What a Small Helical Binder Needs to Engage GroES

The surface that this binder covers on the cyanobacterial co-chaperonin GroES runs from the N-terminal segment, across a patch of hydrophobic strand and loop residues, to a hairpin rich in lysine and arginine. The binder is a helical protein of 93 residues. Every structure and outcome here comes from computation, and no affinity has been measured.

Target sequence: MAISLNSSTVIQPFGDLIFIKMVVPKDKTDNGIFLPASVQEKPQVGEITAIGPGKFRKNGSRQQADVKVGDKVLYSMYGGTEIHLGNEDYILIAEKDVLAIVG

Starting binder: SEAERNARLFKAYLKDTKQRLIDALKKSKSDGEAMLYIVAFRMIFKQIVDDFGPRPMTNEEINREAAKIAKKILKDLGIKLDVDLLELLRANQ

At the start, binder helix 1 lies along target F14 and the hairpin around F56 and K58. Helix 2 crosses target I3, I11, F14 and L17 before also reaching F56, and helix 4 touches target M1. Each step alters the baseline, meaning the best design so far, and is judged against it. Substitutions are always in the binder.

1. Can E33->L, D51->F and L88->A together be regarded as beneficial? No, they are predicted to be detrimental. In helix 2, E33 rests against target T9, whereas leucine only grazes L5, T9 and I11. F51, like the aspartate it replaces, hardly reaches the target hairpin. Shortening L88 in helix 4 gives up target M1. The new hydrophobic groups apparently find too little to cover, though the blame cannot be divided.

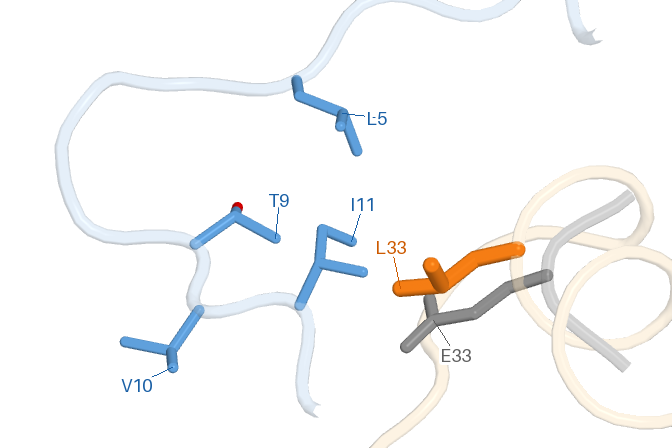
E33->L beside target L5, T9 and I11, with the old side chain gray, the new one orange and target residues blue. Throughout, dashed lines are the polar contacts of just the one model drawn; the text goes by what most predictions agree on, which may be fewer bonds.

2. Is it true, as a colleague thinks, that the variant with L9->H, Y13->M and A40->V binds more poorly than the baseline? Yes, it is predicted to be far poorer, and no reliable bound arrangement emerges. In the baseline, L9 lies on target K58, A40 on target F14, and Y13 on target F56 while hydrogen bonding to the backbone of R57 and G60. Methionine cannot replace that hydroxyl, a plausible but unisolated cause.

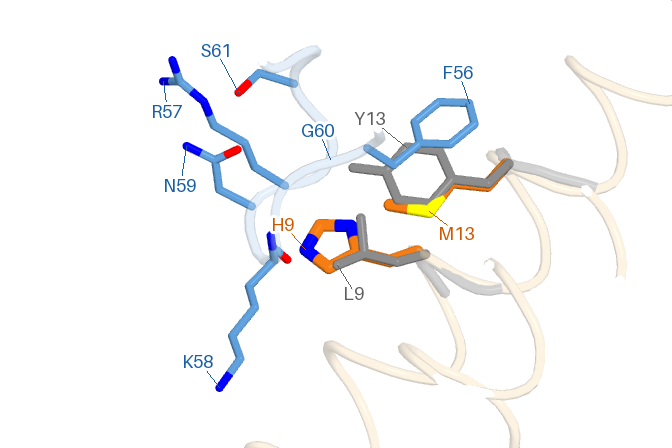
Y13->M and L9->H beside target residues F56 through S61.

3. How would binding shift if the binder took on L21->H? It is predicted to weaken. This helix 1 position touches target F14 with either side chain, while binder Y37 loses target I11. A polar imidazole may be a poorer neighbor for the phenyl ring than an aliphatic group is.

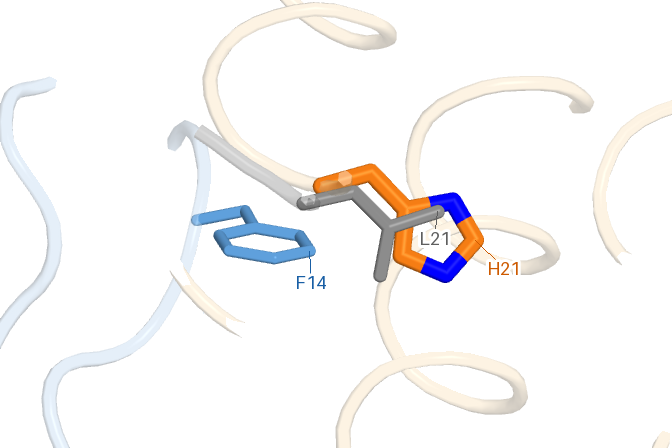
L21->H beside target F14.

4. What happens to affinity when A40->M and Q47->E are introduced? Predicted affinity rises, and both join the baseline. In helix 2, A40 reaches only target F14, but the long, flexible methionine spans P13, F14, L17 and L92, seemingly filling a hydrophobic hollow. Position 47 trades a hydrogen bond to target D16 for a salt bridge with target K55, although it now sits near D16's like charge. Binder D51 also pairs with K55. Either substitution could supply the gain.

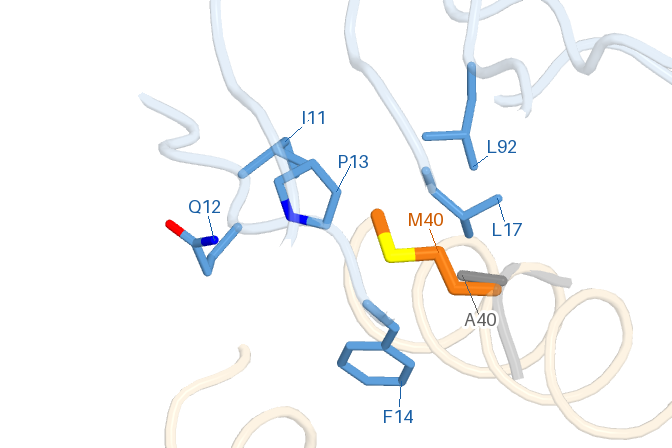
A40->M among target P13, F14, L17 and L92.

5. Is the variant with R20->I and I48->A a gain or a loss? Seemingly a loss, as modelled. Isoleucine at 20 in helix 1 keeps target F14 but drops P53, and alanine at 48 in helix 2 no longer reaches target F56. Binder D16 also loses its salt bridge to target R62, and binder L21 and Y37 each lose a contact. Thinner cover over the target's two phenylalanines may be responsible.

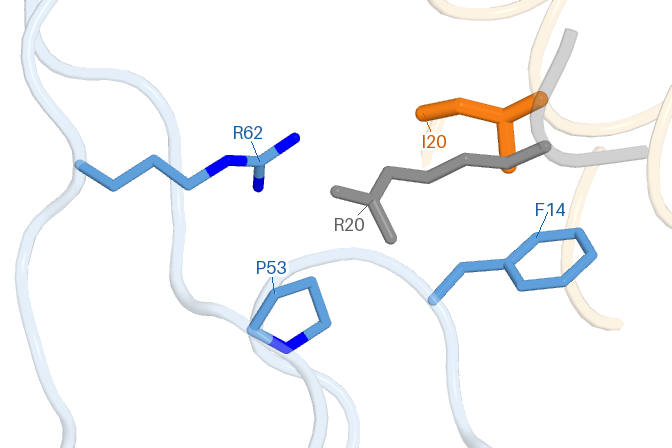
R20->I near target F14, P53 and R62.

6. What is the verdict on Y13->F with D51->N? Strongly unfavorable, with much weaker predicted binding. Phenylalanine still lies on target F56, but without a hydroxyl it cannot hydrogen bond to the backbone of R57 and G60. Neutral N51 abandons target K55, and binder E47 loses its salt bridge there too. Two sets of polar links to the hairpin vanish at once, so neither can be singled out.

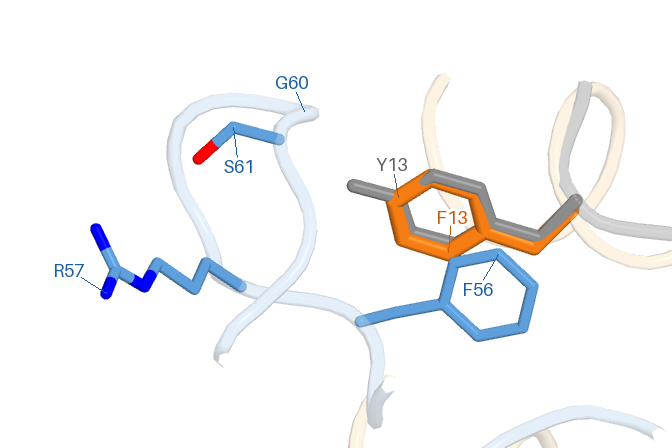
Y13->F beside target F56, R57 and G60.

7. Can M40->F be regarded as beneficial? No, it is predicted to be highly detrimental. Phenylalanine keeps methionine's partners, target P13, F14, L17 and L92, and adds I11, so lost contacts do not explain the result. The rigid ring may fit poorly in a space to which methionine can mold itself.

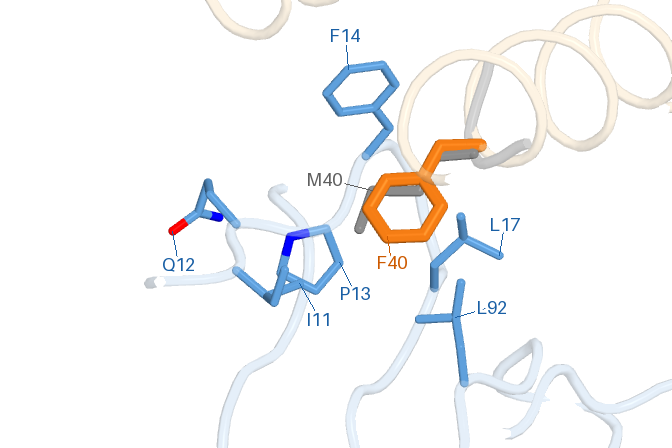
M40->F among target I11, P13, F14, L17 and L92.

8. Is a colleague right that the M43->R variant binds more poorly than the baseline? No, it is predicted to bind more strongly, and R43 is carried forward. Methionine at this helix 2 position leans on target L17, whereas arginine hydrogen bonds to the backbone of target G79. Binder N92 also gains a hydrogen bond to target T81. A long donor side chain seems to suit this edge of the hydrophobic patch, where backbone carbonyls are within reach.

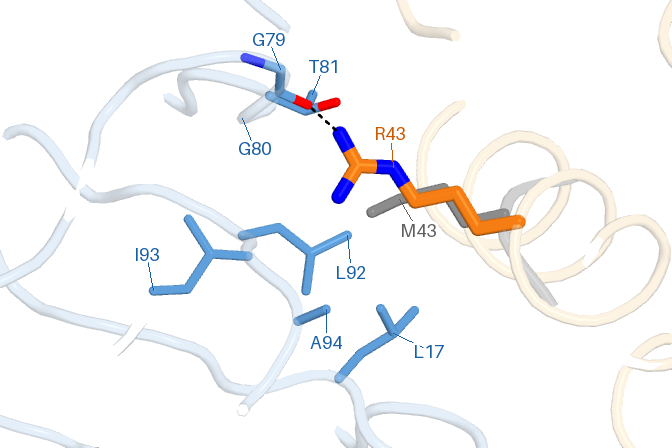
M43->R near target L17, G79 and T81.

9. How would binding shift with D16->I and N59->D? It is not expected to shift appreciably, so the baseline stays. In helix 1, position 16 exchanges a salt bridge with target R62 for hydrophobic contact with F56. Binder R20 escapes the like charge of R62 and hydrogen bonds to the backbone of target Q12. Binder position 59, in helix 3, has no lasting contact either way. The gains and losses may simply cancel.

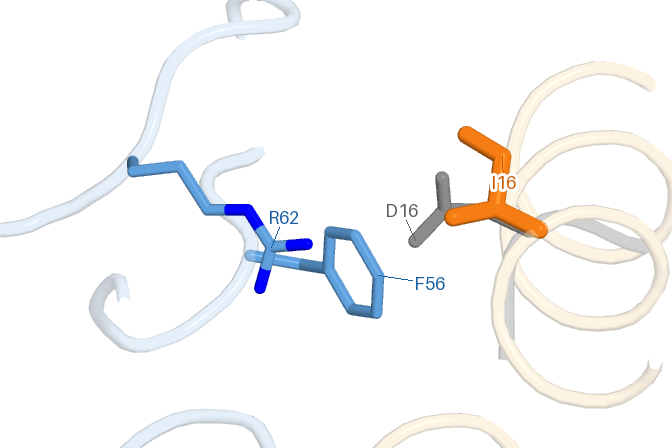
D16->I near target F56 and R62.

10. What happens to affinity when R20->A is introduced? Predicted affinity holds steady, and the baseline keeps R20. Alanine still touches target F14. Contact with target P53 and the salt bridge from binder D16 to target R62 disappear, but so does R20's repulsion from R62. Arginine thus looks dispensable here, which turns suspicion in step 5 toward I48->A without clearing I20.

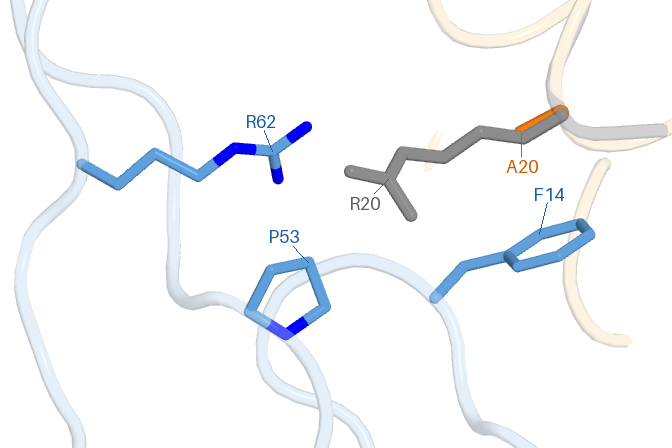
R20->A near target F14, P53 and R62.

11. Is V39->I with I44->L a gain or a loss? Seemingly a large loss, as computed. Both sit in helix 2. Position 39 only brushes target I3 and T81 before and after. I44 covers target F14, G15 and L17, while leucine keeps G15 and turns to F56. Binder D51's salt bridge to target K55 also breaks, amid other rearrangements. Moving the branch point may pull this side chain off the hydrophobic patch.

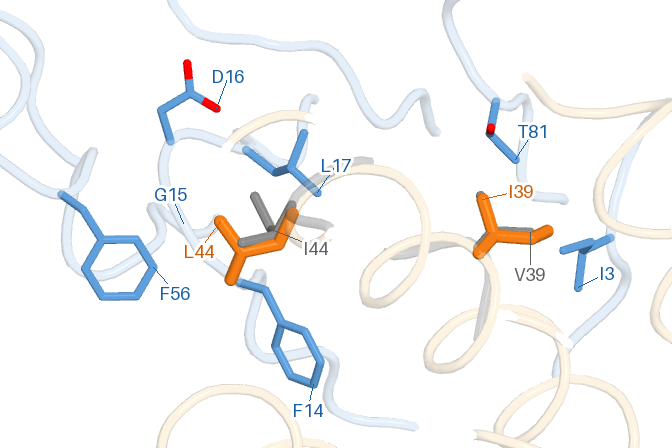
I44->L and V39->I with target I3, F14, G15, L17, F56 and T81.

12. What is the verdict on L9->A, E33->K and F52->Y? Very unfavorable for predicted binding. A9 falls short of target K58. K33 lies along target L5, T9 and I11 but lacks the hydrogen bond that glutamate makes to T9 in this baseline. At the end of helix 2, Y52 hydrogen bonds to the backbone of target F56 and retains K58, yet gives up packing against F56 and R57. Binder I48 leaves F56 too. A looser hold on the hairpin is one possible cause.

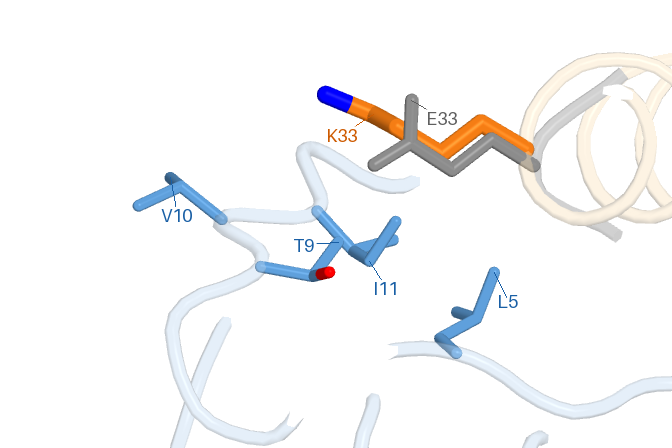
E33->K beside target L5, T9 and I11.

13. Can E33->L, F41->S and E47->L, all in helix 2, be regarded as beneficial? No, the prediction is much worse. L33 lies on target L5 and T9 but cannot hydrogen bond to T9. L47 removes a like charge near target D16 yet makes little contact, and binder D51 loses target K55. Serine at 41 touches target F14, which phenylalanine only skims, but losing so large a side chain could disturb the binder's own core.

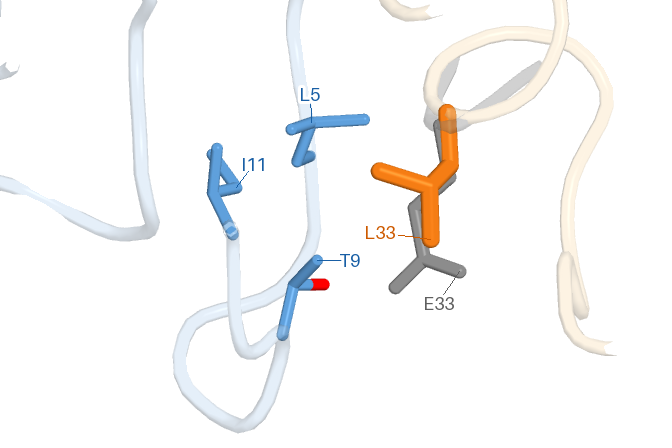
E33->L next to target L5, T9 and I11.

14. Is a colleague right that D16->I, L21->A and N92->H leave the binder weaker than the baseline? No, predicted binding is stronger, and all three are kept. I16 again swaps target R62 for F56, and A21 settles against target F14, which leucine by now scarcely meets. In helix 4, histidine preserves asparagine's hydrogen bond to target T81 and adds packing on M1, I3 and T81. Since D16->I brings no net gain in step 9, H92 and A21 are the likelier contributors, though neither is tested alone.

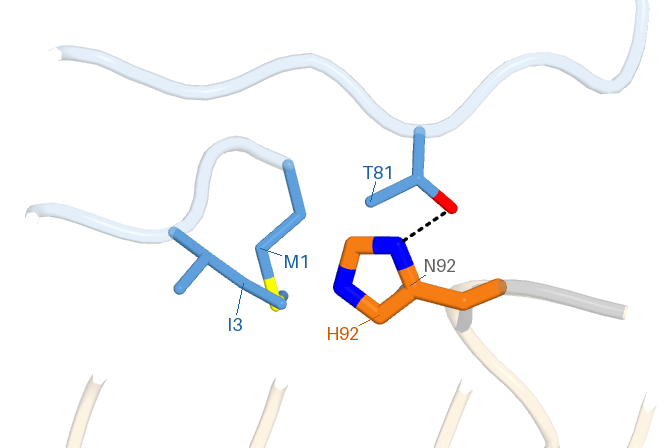
N92->H beside target M1, I3 and T81.

15. How would binding shift with I16->V, E47->Q and H92->F? It is predicted to stay about level, leaving the baseline in place. V16 still meets target F56. Q47 replaces repulsion from target D16 with a hydrogen bond. F92 loses the hydrogen bond to target T81 but covers M1, A2, I3 and T81. Either ring may serve at 92, unless an improvement at 47 masks a cost.

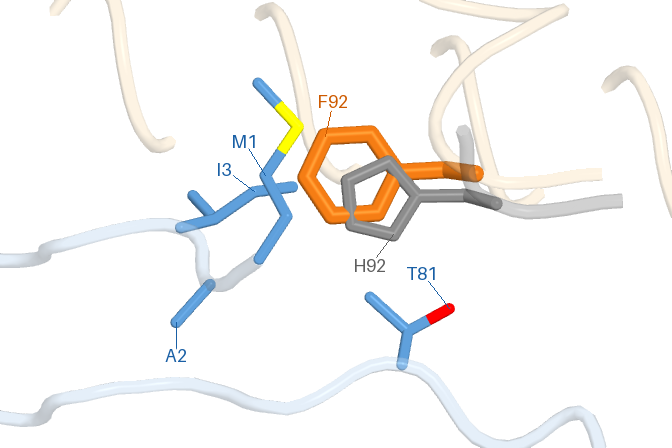
H92->F beside target M1, A2, I3 and T81.

16. What happens to affinity when G32->A, L36->F and I44->L enter helix 2? Predicted affinity falls sharply. Position 32 stays on the fringe of target I3, S4 and L5. F36 adds target L5 and L92 to leucine's partners I3, I11 and I83, but may crowd them. L44 loses target L17, as in step 11, while binder R20 and A21 lose their respective contacts with target Q12 and F14. The recurrence makes L44 a suspect without isolating it.

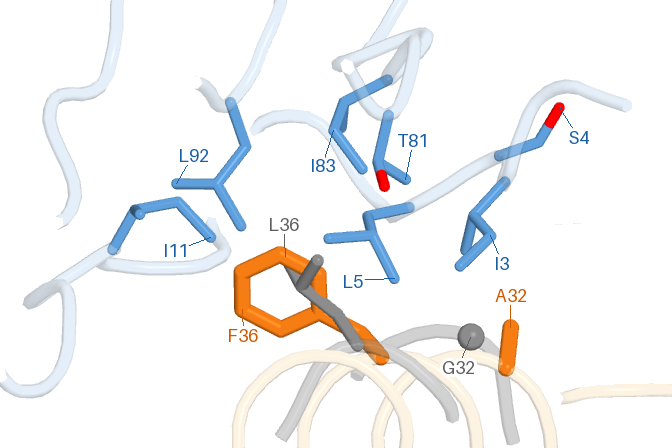
L36->F and G32->A near target I3, L5, I11, I83 and L92.

17. Is V39->M a gain or a loss? Seemingly a loss, in the prediction. Methionine reaches target I3 and T81, which valine only brushes, but binder H92 stops packing against those same residues. The longer side chain appears to compete with the histidine for space.

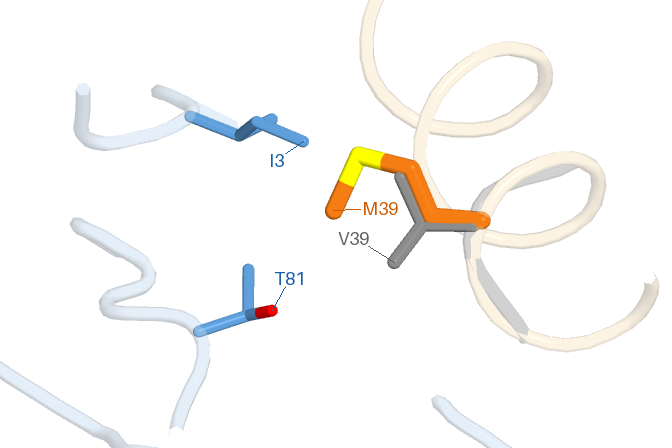
V39->M beside target I3 and T81.

18. What is the verdict on L9->W? Neutral, with predicted binding essentially unchanged, so L9 stays. Leucine in helix 1 lies on target K58. Tryptophan extends over K58, N59 and G60 and hydrogen bonds to the K58 backbone. These additions do not explain the flat result, though contacts at an exposed hairpin tip may be worth little.

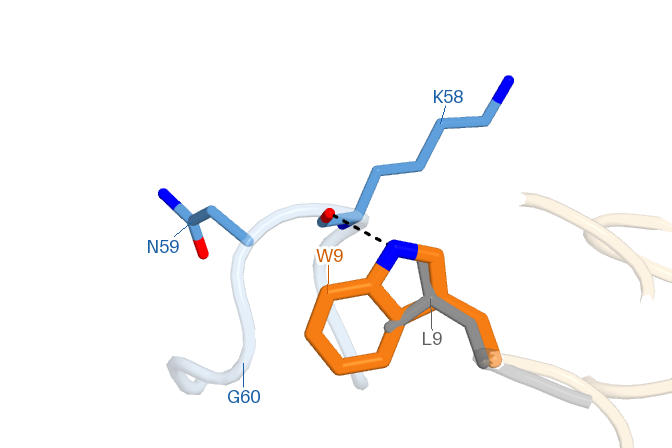
L9->W beside target K58, N59 and G60.

The best design is the one from step 14, carrying D16->I, L21->A, A40->M, M43->R, Q47->E and N92->H. Its interface is modelled with confidence, and it is predicted to bind far better than the starting binder.

Final binder: SEAERNARLFKAYLKITKQRAIDALKKSKSDGEAMLYIVMFRRIFKEIVDDFGPRPMTNEEINREAAKIAKKILKDLGIKLDVDLLELLRAHQ

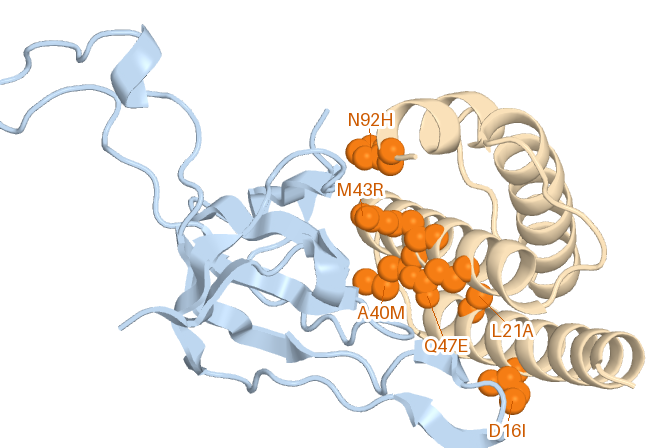
The final complex, with the target pale blue, the binder pale orange and side chains that differ from the start as orange spheres.

On the hydrophobic patch around target I11, F14 and L17, the predictions favor well-fitted, nonaromatic side chains: flexible methionine at binder position 40, isoleucine at 44 and leucine at 36. They disfavor phenylalanine at 40 and histidine at 21, and every variant with L44 or F36 fares badly, albeit alongside other substitutions. At the edge of the patch, they favor arginine at 43, which in the final model hydrogen bonds to the backbone of target G79 and L92 while lying on L17.

At the target hairpin, the favored designs surround F56 with binder Y13, I16, I48 and F52, keep the tyrosine hydroxyl for backbone hydrogen bonds, and offer D51 to target K55. Near the target's N-terminus, they retain binder E33 against T9 and place a ring at 92 over M1, I3 and T81, with a small residue at 39 leaving it room. These preferences rest largely on combined substitutions. Binder positions 9 and 20 appear more forgiving, tolerating tryptophan and alanine respectively. What the predictions discourage is stripping polar links from the hairpin or adding bulk merely to touch more of the target.